# Side-chain substitutions in a minibinder against FosB

The target was the metallothiol transferase FosB from Alkalicoccobacillus.

Target sequence: MIQGLGHITFSVTNMARSVRFYQAILGASPTVHGEKTAYFEVAGLWIALNLEDGIPRKDIYDSYTHVAFSVRSQDLTRLRLLLESIDADILPGRNRSVEGEGDSIYFRDPDGHLLEFHTGNITQRKEHYKKTNPSLLTNFND

Starting binder sequence: MSESKLSEEDFQEFYKELGLNEEDRNIARGIVYIFFDKNPNPPADASQRKAMLKVFEKVFKAR

Folding the sequences together gives this model.
């Protein structure tokens, strides 16, 4: 049986550039750092960077596939300022006017991987759906 | 390239001046390296320090 999330690997074209980016957004130094591999260990996560040349990047940029990092609501303004200070590719705000979904900042890493800082959680999201679209829930009723 | 004109001694001065914890120090290092990658003709040393202090105060909400 699955025991949990082991790690997430990001394919990068410039290791030094990506190590600096992830050091900034994770607030951690790499615990493994070589020419072709870097690992970050933060908040129980194992984030891996692998150097890969010569692969197409357009489909990464076009994809909604992403990783969301859980952050506290009180840090979201600071995290936006951080992303602005490094000139990160911050996507236009998603419409989060609906209460109960939490707040998010979507941005891309230097190679186009979609990332998110998110303040909500799955329990909060399911409670929101009970009120707004209960047909989305499994095991809603007997 | 990512080579910064700021030395390790400059970083230690920023850490002391702003009271940065370990997480904030890692953030600060990342910011500086990215800044100099994007600015191949950096301003003079005094201007560099002043510009970076403004960024750090904004991000870390100067105490």
């Amino acid at each position: 049986m699955i025991q949990g999330l082991g790690h997430i690997t990001f394919s990068v074209t410039n290791m030094a550039r990506s190590v600096r980016f992830y050091q900034a957004i994770l607030g951690a130094s790499p615990t493994v750092h070589g020419e072709k591999t870097a690992y970050f260990e933060v908040a129980g996560l194992w984030i891996a960077l692998n150097l890969e040349d010569g692969i197409p990047r357009k489909d990464i940029y076009d994809s909604y596939t992403h990783v969301a990092f859980s952050v506290r609501s009180q840090d979201l303004t600071r995290l936006r300022l951080l992303l602005e200070s490094i000139d990160a590719d911050i996507l236009p705000g998603r419409n989060r006017s609906v209460e109960g979904e939490g707040d998010s900042i979507y941005f891309r890493d230097p190679d186009g991987h979609l990332l998110e800082f998110h303040t909500g959680n799955i329990t909060q999201r399911k409670e929101h759906y009970k009120k707004t679209n209960p047909s989305l829930l499994t095991n809603f009723n007997d | 390239m990512s080579e910064s004109k700021l030395s390790e001694e400059d970083f230690q001065e920023f850490y002391k001046e702003l009271g940065l914890n370990e997480e904030d120090r890692n953030i600060a290092r990342g910011i500086v390296y990215i800044f100099f990658d994007k600015n191949p003709n950096p301003p003079a040393d005094a201007s560099q320090r002043k510009a970076m202090l403004k960024v750090f105060e904004k991000v870390f909400k100067a105490r």

All structures and binding effects described here, however plausible, were computed rather than measured.

## Binder helices 2 and 3 at target R20 and L81

In trial 1, the binder with S2→D, G30→Q and I34→N was predicted to be a far weaker hit than the starting baseline. Binder I34 had packed against target R20 and I86, G30 had grazed target R20 and A24, and S2 had made no lasting contact. The variant could not be placed reliably on the target. Asparagine may have spoiled a hydrophobic contact, or glutamine may have crowded the space beside glycine, but the effects could not be separated.

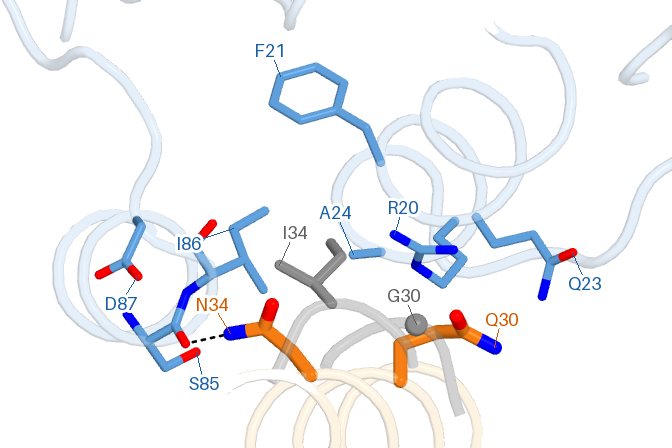
Binder I34→N and G30→Q near target R20, A24 and I86, with old side chains in gray, new ones in orange and target residues in blue. In every panel, a dashed line is a polar contact in that particular model; the text counts only contacts that most of the models share.

In trial 2, K58→E reduced predicted binding. The lysine, on binder helix 3, had rested against target L81, whereas the glutamate variant had no well-defined bound position. Glutamate reverses the charge and offers a shorter hydrocarbon stretch to the leucine, and either change may have mattered.

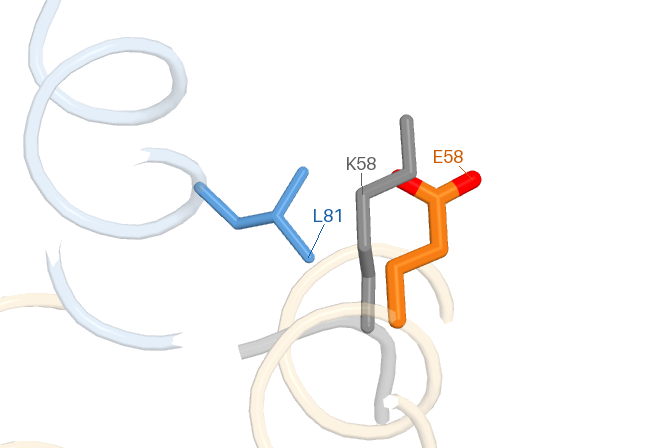
Binder K58→E beside target L81.

For modelled binding to the target, D37→N in trial 3 was harmful. Binder D37, on helix 2, had packed on target R20 and formed a salt bridge with it, and the new model was too uncertain to assign contacts. Asparagine keeps roughly the shape of aspartate without its charge, so it may have given up the ion pair with nothing to compensate.

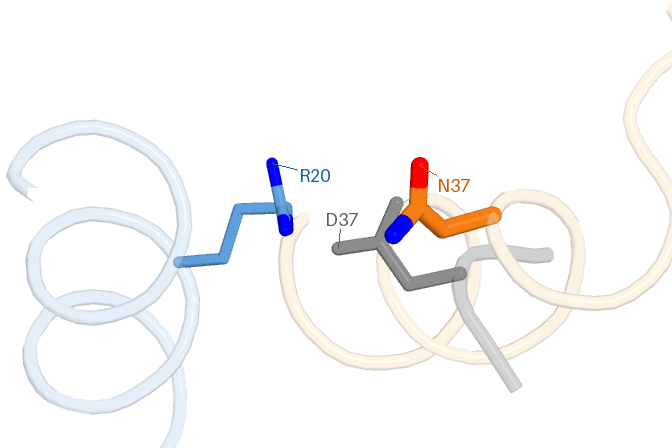
Binder D37→N beside target R20.

Trial 4 evaluated V32→A, which helped predicted binding and entered the baseline. Neither side chain at this helix 2 position touched the target consistently, and neighboring binder I31 lost its packing on target L82, so the contacts did not explain the gain. Alanine favors helices more than valine does and may have acted through the binder's own fold.

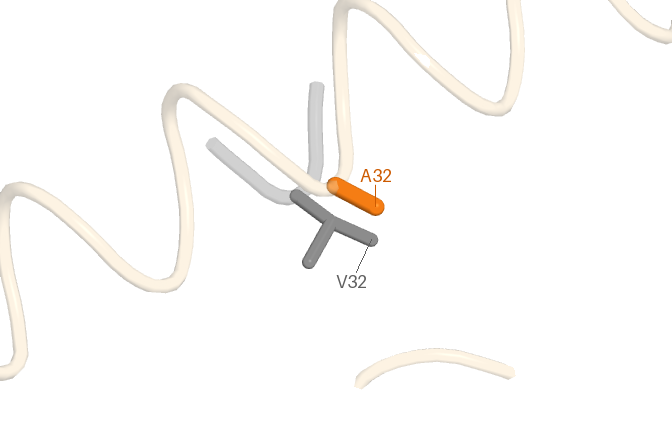
Binder V32→A, with no target residue near enough to be drawn.

The binder with Y33→T, in trial 5, was a weaker predicted hit than the baseline. Both side chains packed against target R20, so no contact was lost outright. Threonine, being short and β-branched, may have covered the arginine less well or suited helix 2 poorly.

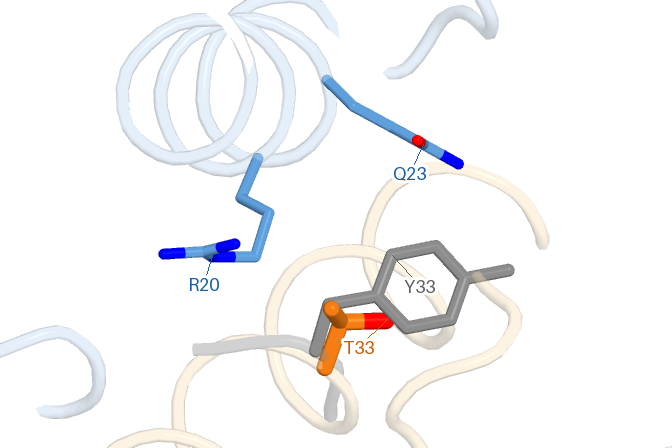
Binder Y33→T near target R20 and Q23.

## The surface around target A24 and the flanking contacts

In trial 6, I27→A boosted predicted binding and was carried forward. The isoleucine, on binder helix 2, had lain against target G27 and L82, while the alanine met target A24 instead. Binder I31 regained its contact with target L82, although binder K38 lost a hydrogen bond to the backbone of target I86. The smaller side chain probably let the helix settle more comfortably against the target.

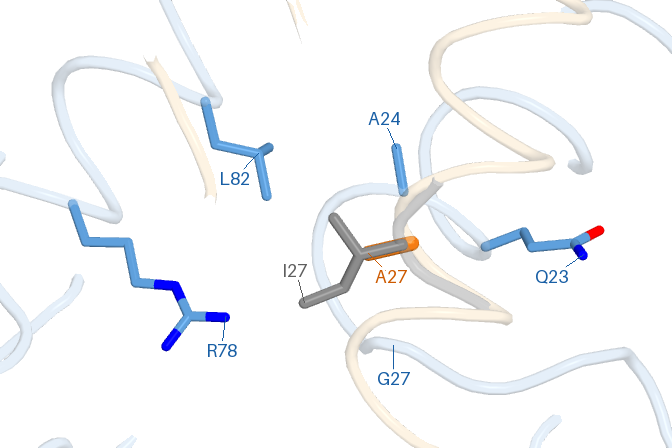
Binder I27→A near target A24, G27 and L82.

For predicted binding, A27→L in trial 7 was very harmful. The contact between binder A27 and target A24 gave way to a model with no dependable binding arrangement. Leucine is hydrophobic and forms helices readily, so its bulk was the likely problem, consistent with the gain on removing isoleucine.

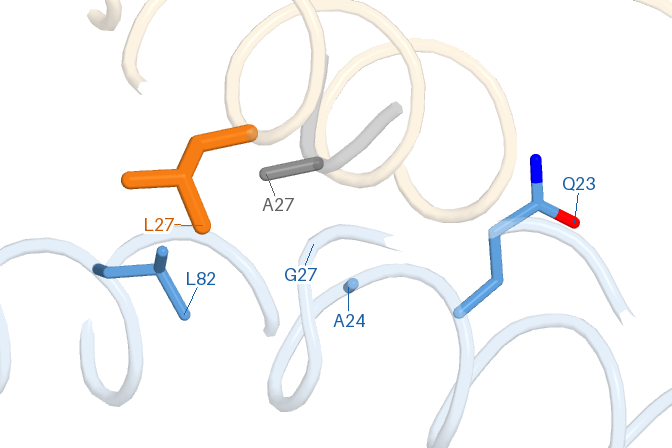
Binder A27→L near target A24, G27 and L82.

Trial 8 evaluated A27→H, I31→F and F60→Q, which together hurt modelled binding severely. Binder H27 hydrogen-bonded to the backbone of target A24 and packed on target G27 and L82. Binder F31 lay against target S85, having left the L82 and I86 contacts made by isoleucine. Position 60 only skimmed target R78 before and after, and binder R63 gained a backbone hydrogen bond to target T77. New hydrogen bonds thus did not guarantee a better design. Crowding at position 27 and lost hydrophobic packing at 31 were both plausible causes.

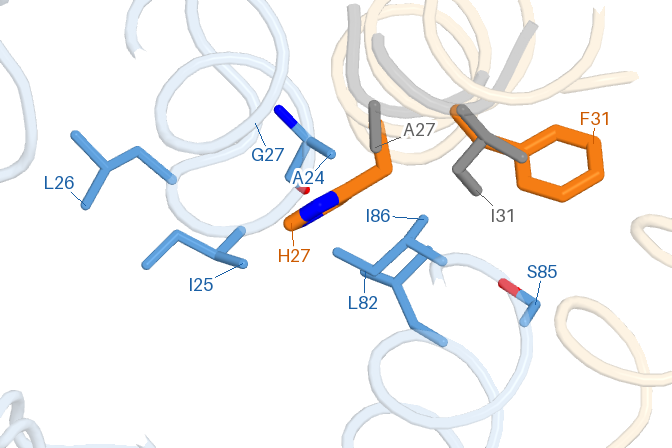
Binder A27→H and I31→F near target A24, G27, L82, S85 and I86.

In trial 9, the binder with D37→H was predicted to be a hit comparable to the baseline, which kept its aspartate. Histidine packed against target R20 in place of the salt bridge. The ion pair therefore appeared dispensable in this background, perhaps because a ring lying against arginine could compensate where asparagine had not.

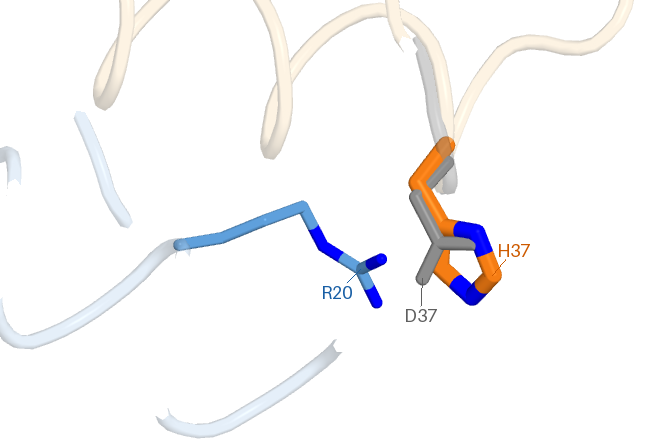
Binder D37→H beside target R20.

In trial 10, K58→Y lowered computed binding. Tyrosine preserved the packing on target L81 and added a hydrogen bond to target E84, so the contacts offered no direct explanation. Since glutamate had also fared worse here, lysine's positive charge or long, flexible chain may have suited this partly acidic surface.

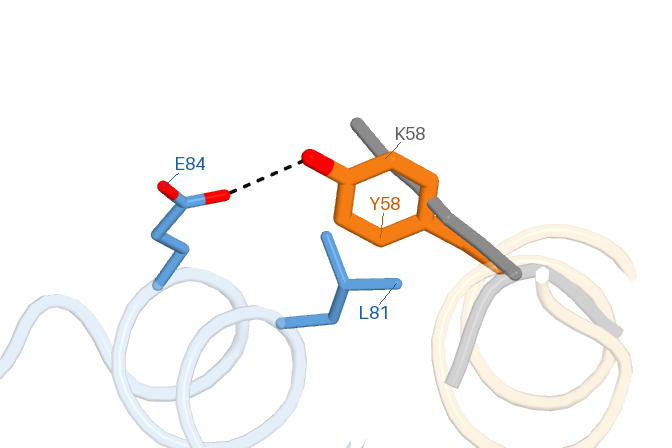
Binder K58→Y near target L81 and E84.

The combination of A27→R, G30→N and D37→E in trial 11 was highly detrimental to predicted binding. In the baseline, binder A27 had packed on target A24, G30 had brushed target R20, Q23 and A24, and D37 had paired with target R20. No convincing complex emerged for the variant. Enlarging position 27 was a likely contributor, given the leucine result, but the other substitutions could not be cleared.

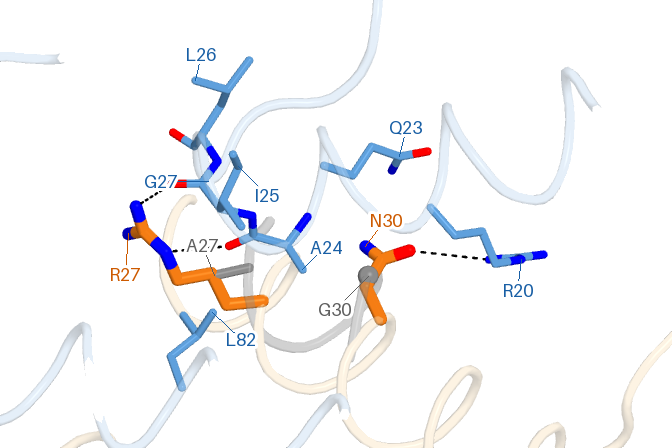
Binder A27→R and G30→N near target R20, Q23, A24 and G27.

## The rim of the interface and binder helix 3

Trial 12 evaluated Y33→E, Q48→T and K54→D, which helped predicted binding and together joined the baseline. Binder E33 packed on target R20 as tyrosine had, and binder K38 recovered its hydrogen bond to the backbone of target I86. Positions 48 and 54, on helix 3, formed no persistent target contacts before or after. An acid near R20 may have been electrostatically favorable, but E33 formed no salt bridge, and no single substitution could be credited.

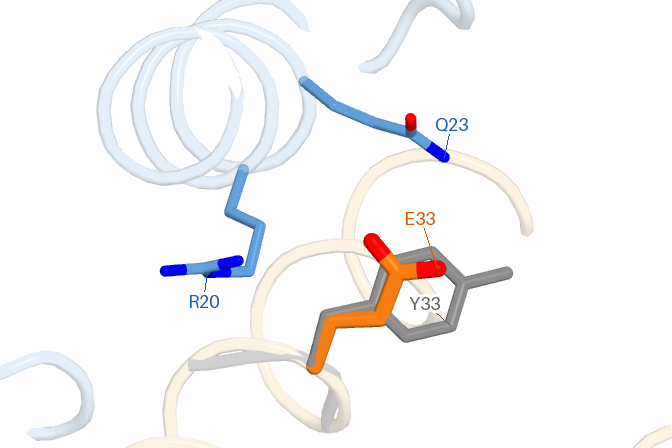
Binder Y33→E near target R20 and Q23.

The binder with S2→P, in trial 13, was expected to bind about as well as the baseline, which was retained. Neither residue engaged the target steadily, and the N-terminal loop presumably had room for proline's constrained backbone.

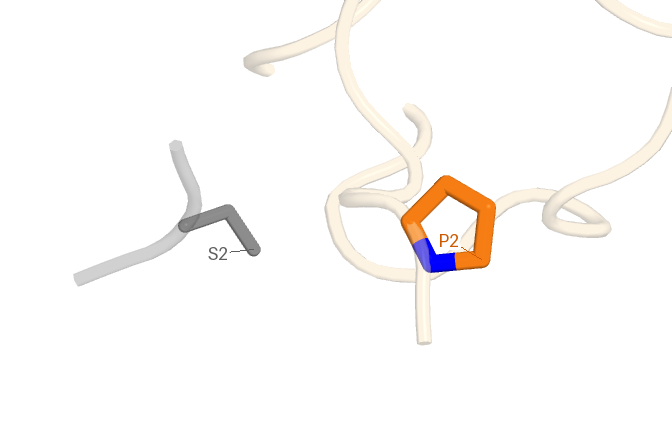
Binder S2→P, with the old binder superposed on the new pose and no target residue near enough to be drawn.

In trial 14, R49→K, E57→K and A62→P left predicted binding essentially unaltered and were not kept. Positions 49 and 57, on binder helix 3, remained without stable target contacts. In the terminal loop, the packing of binder A62 on target R78 gave way to a glancing contact between proline and target L81, suggesting that the alanine contributed little.

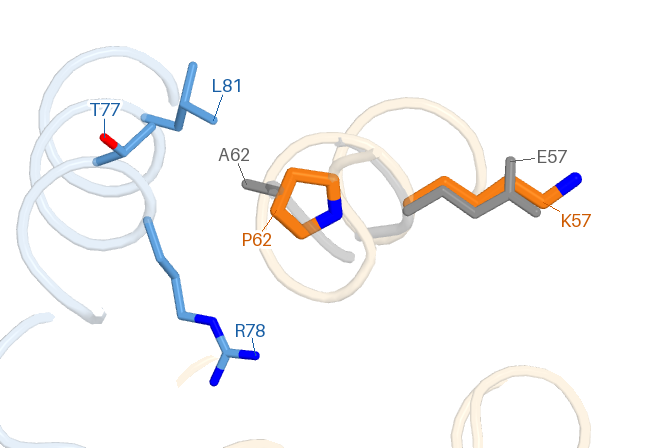
Binder A62→P and E57→K, with target T77, R78 and L81.

For computed binding, V59→T in trial 15 was unfavorable. Valine, on binder helix 3, had packed against target L81 and L82, but threonine retained only L82, and binder A62 lost its contact with target R78. Threonine has nearly the shape of valine with a hydroxyl replacing one methyl group, so the loss probably reflected polarity introduced against two leucines.

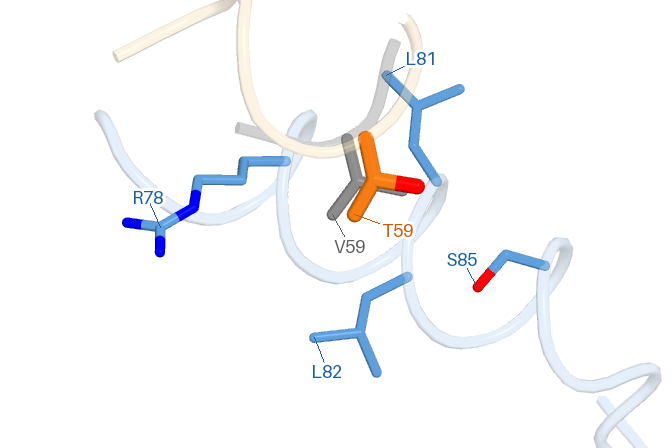
Binder V59→T near target R78, L81 and L82.

Trial 16 evaluated V55→I, which neither clearly helped nor hurt predicted binding, so the baseline stood. Both residues made only marginal contact with target S85, and the added carbon apparently found nothing further to pack against. Binder R63 came near the like-charged target R78, and binder A62 lost its packing there, with no evident net cost.

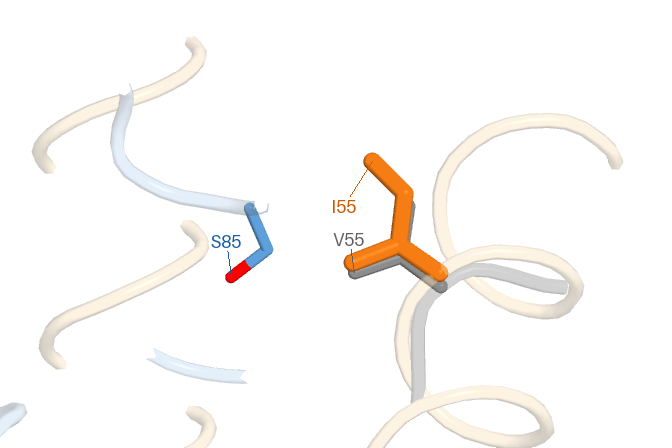
Binder V55→I beside target S85.

## The interface as a whole

The best design was that of trial 12, carrying I27→A, V32→A, Y33→E, Q48→T and K54→D. It was predicted to bind far better than the starting design, with a confidently modelled interface.

Final binder sequence: MSESKLSEEDFQEFYKELGLNEEDRNAARGIAEIFFDKNPNPPADASTRKAMLDVFEKVFKAR

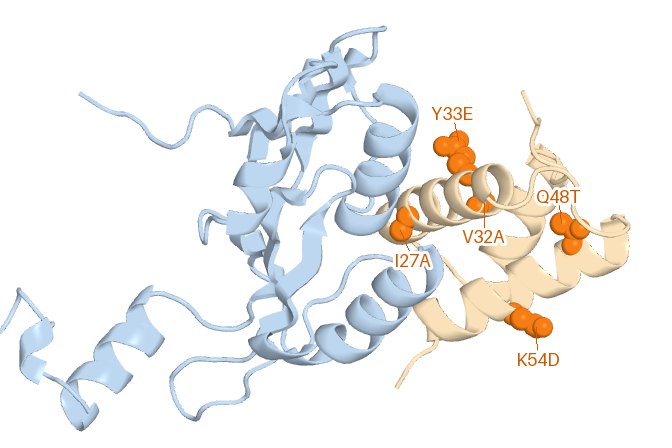
The whole final complex, with the target in pale blue, the binder in pale orange and side chains that differ from the start as orange spheres.

The predictions favored a hydrophobic center, with binder I31, I34 and V59 covering target L81, L82 and I86, and a small side chain at binder position 27 against target A24. Of these positions, only 27 and 59 were varied alone. Glycine at binder position 30 remained the cautious choice, since both replacements belonged to combinations that fared much worse. Away from the target, alanine was preferred to valine at position 32.

Around this center, the models favored lysine at binder position 58 against target L81, and aspartate or histidine at 37 against target R20. Glutamate at 33 also lay against that arginine, though it was tested only in combination. Three further binder residues made polar contacts that were never directly tested: D24 formed a salt bridge with target R78, K38 formed another with target D87, and N26 hydrogen-bonded to target Q23 and G27.

The predictions argued against bulk at binder position 27, threonine at 33 or 59, asparagine at 37, and glutamate or tyrosine at 58. Overall, they favored a close fit and preserved hydrophobic packing over added hydrogen bonds.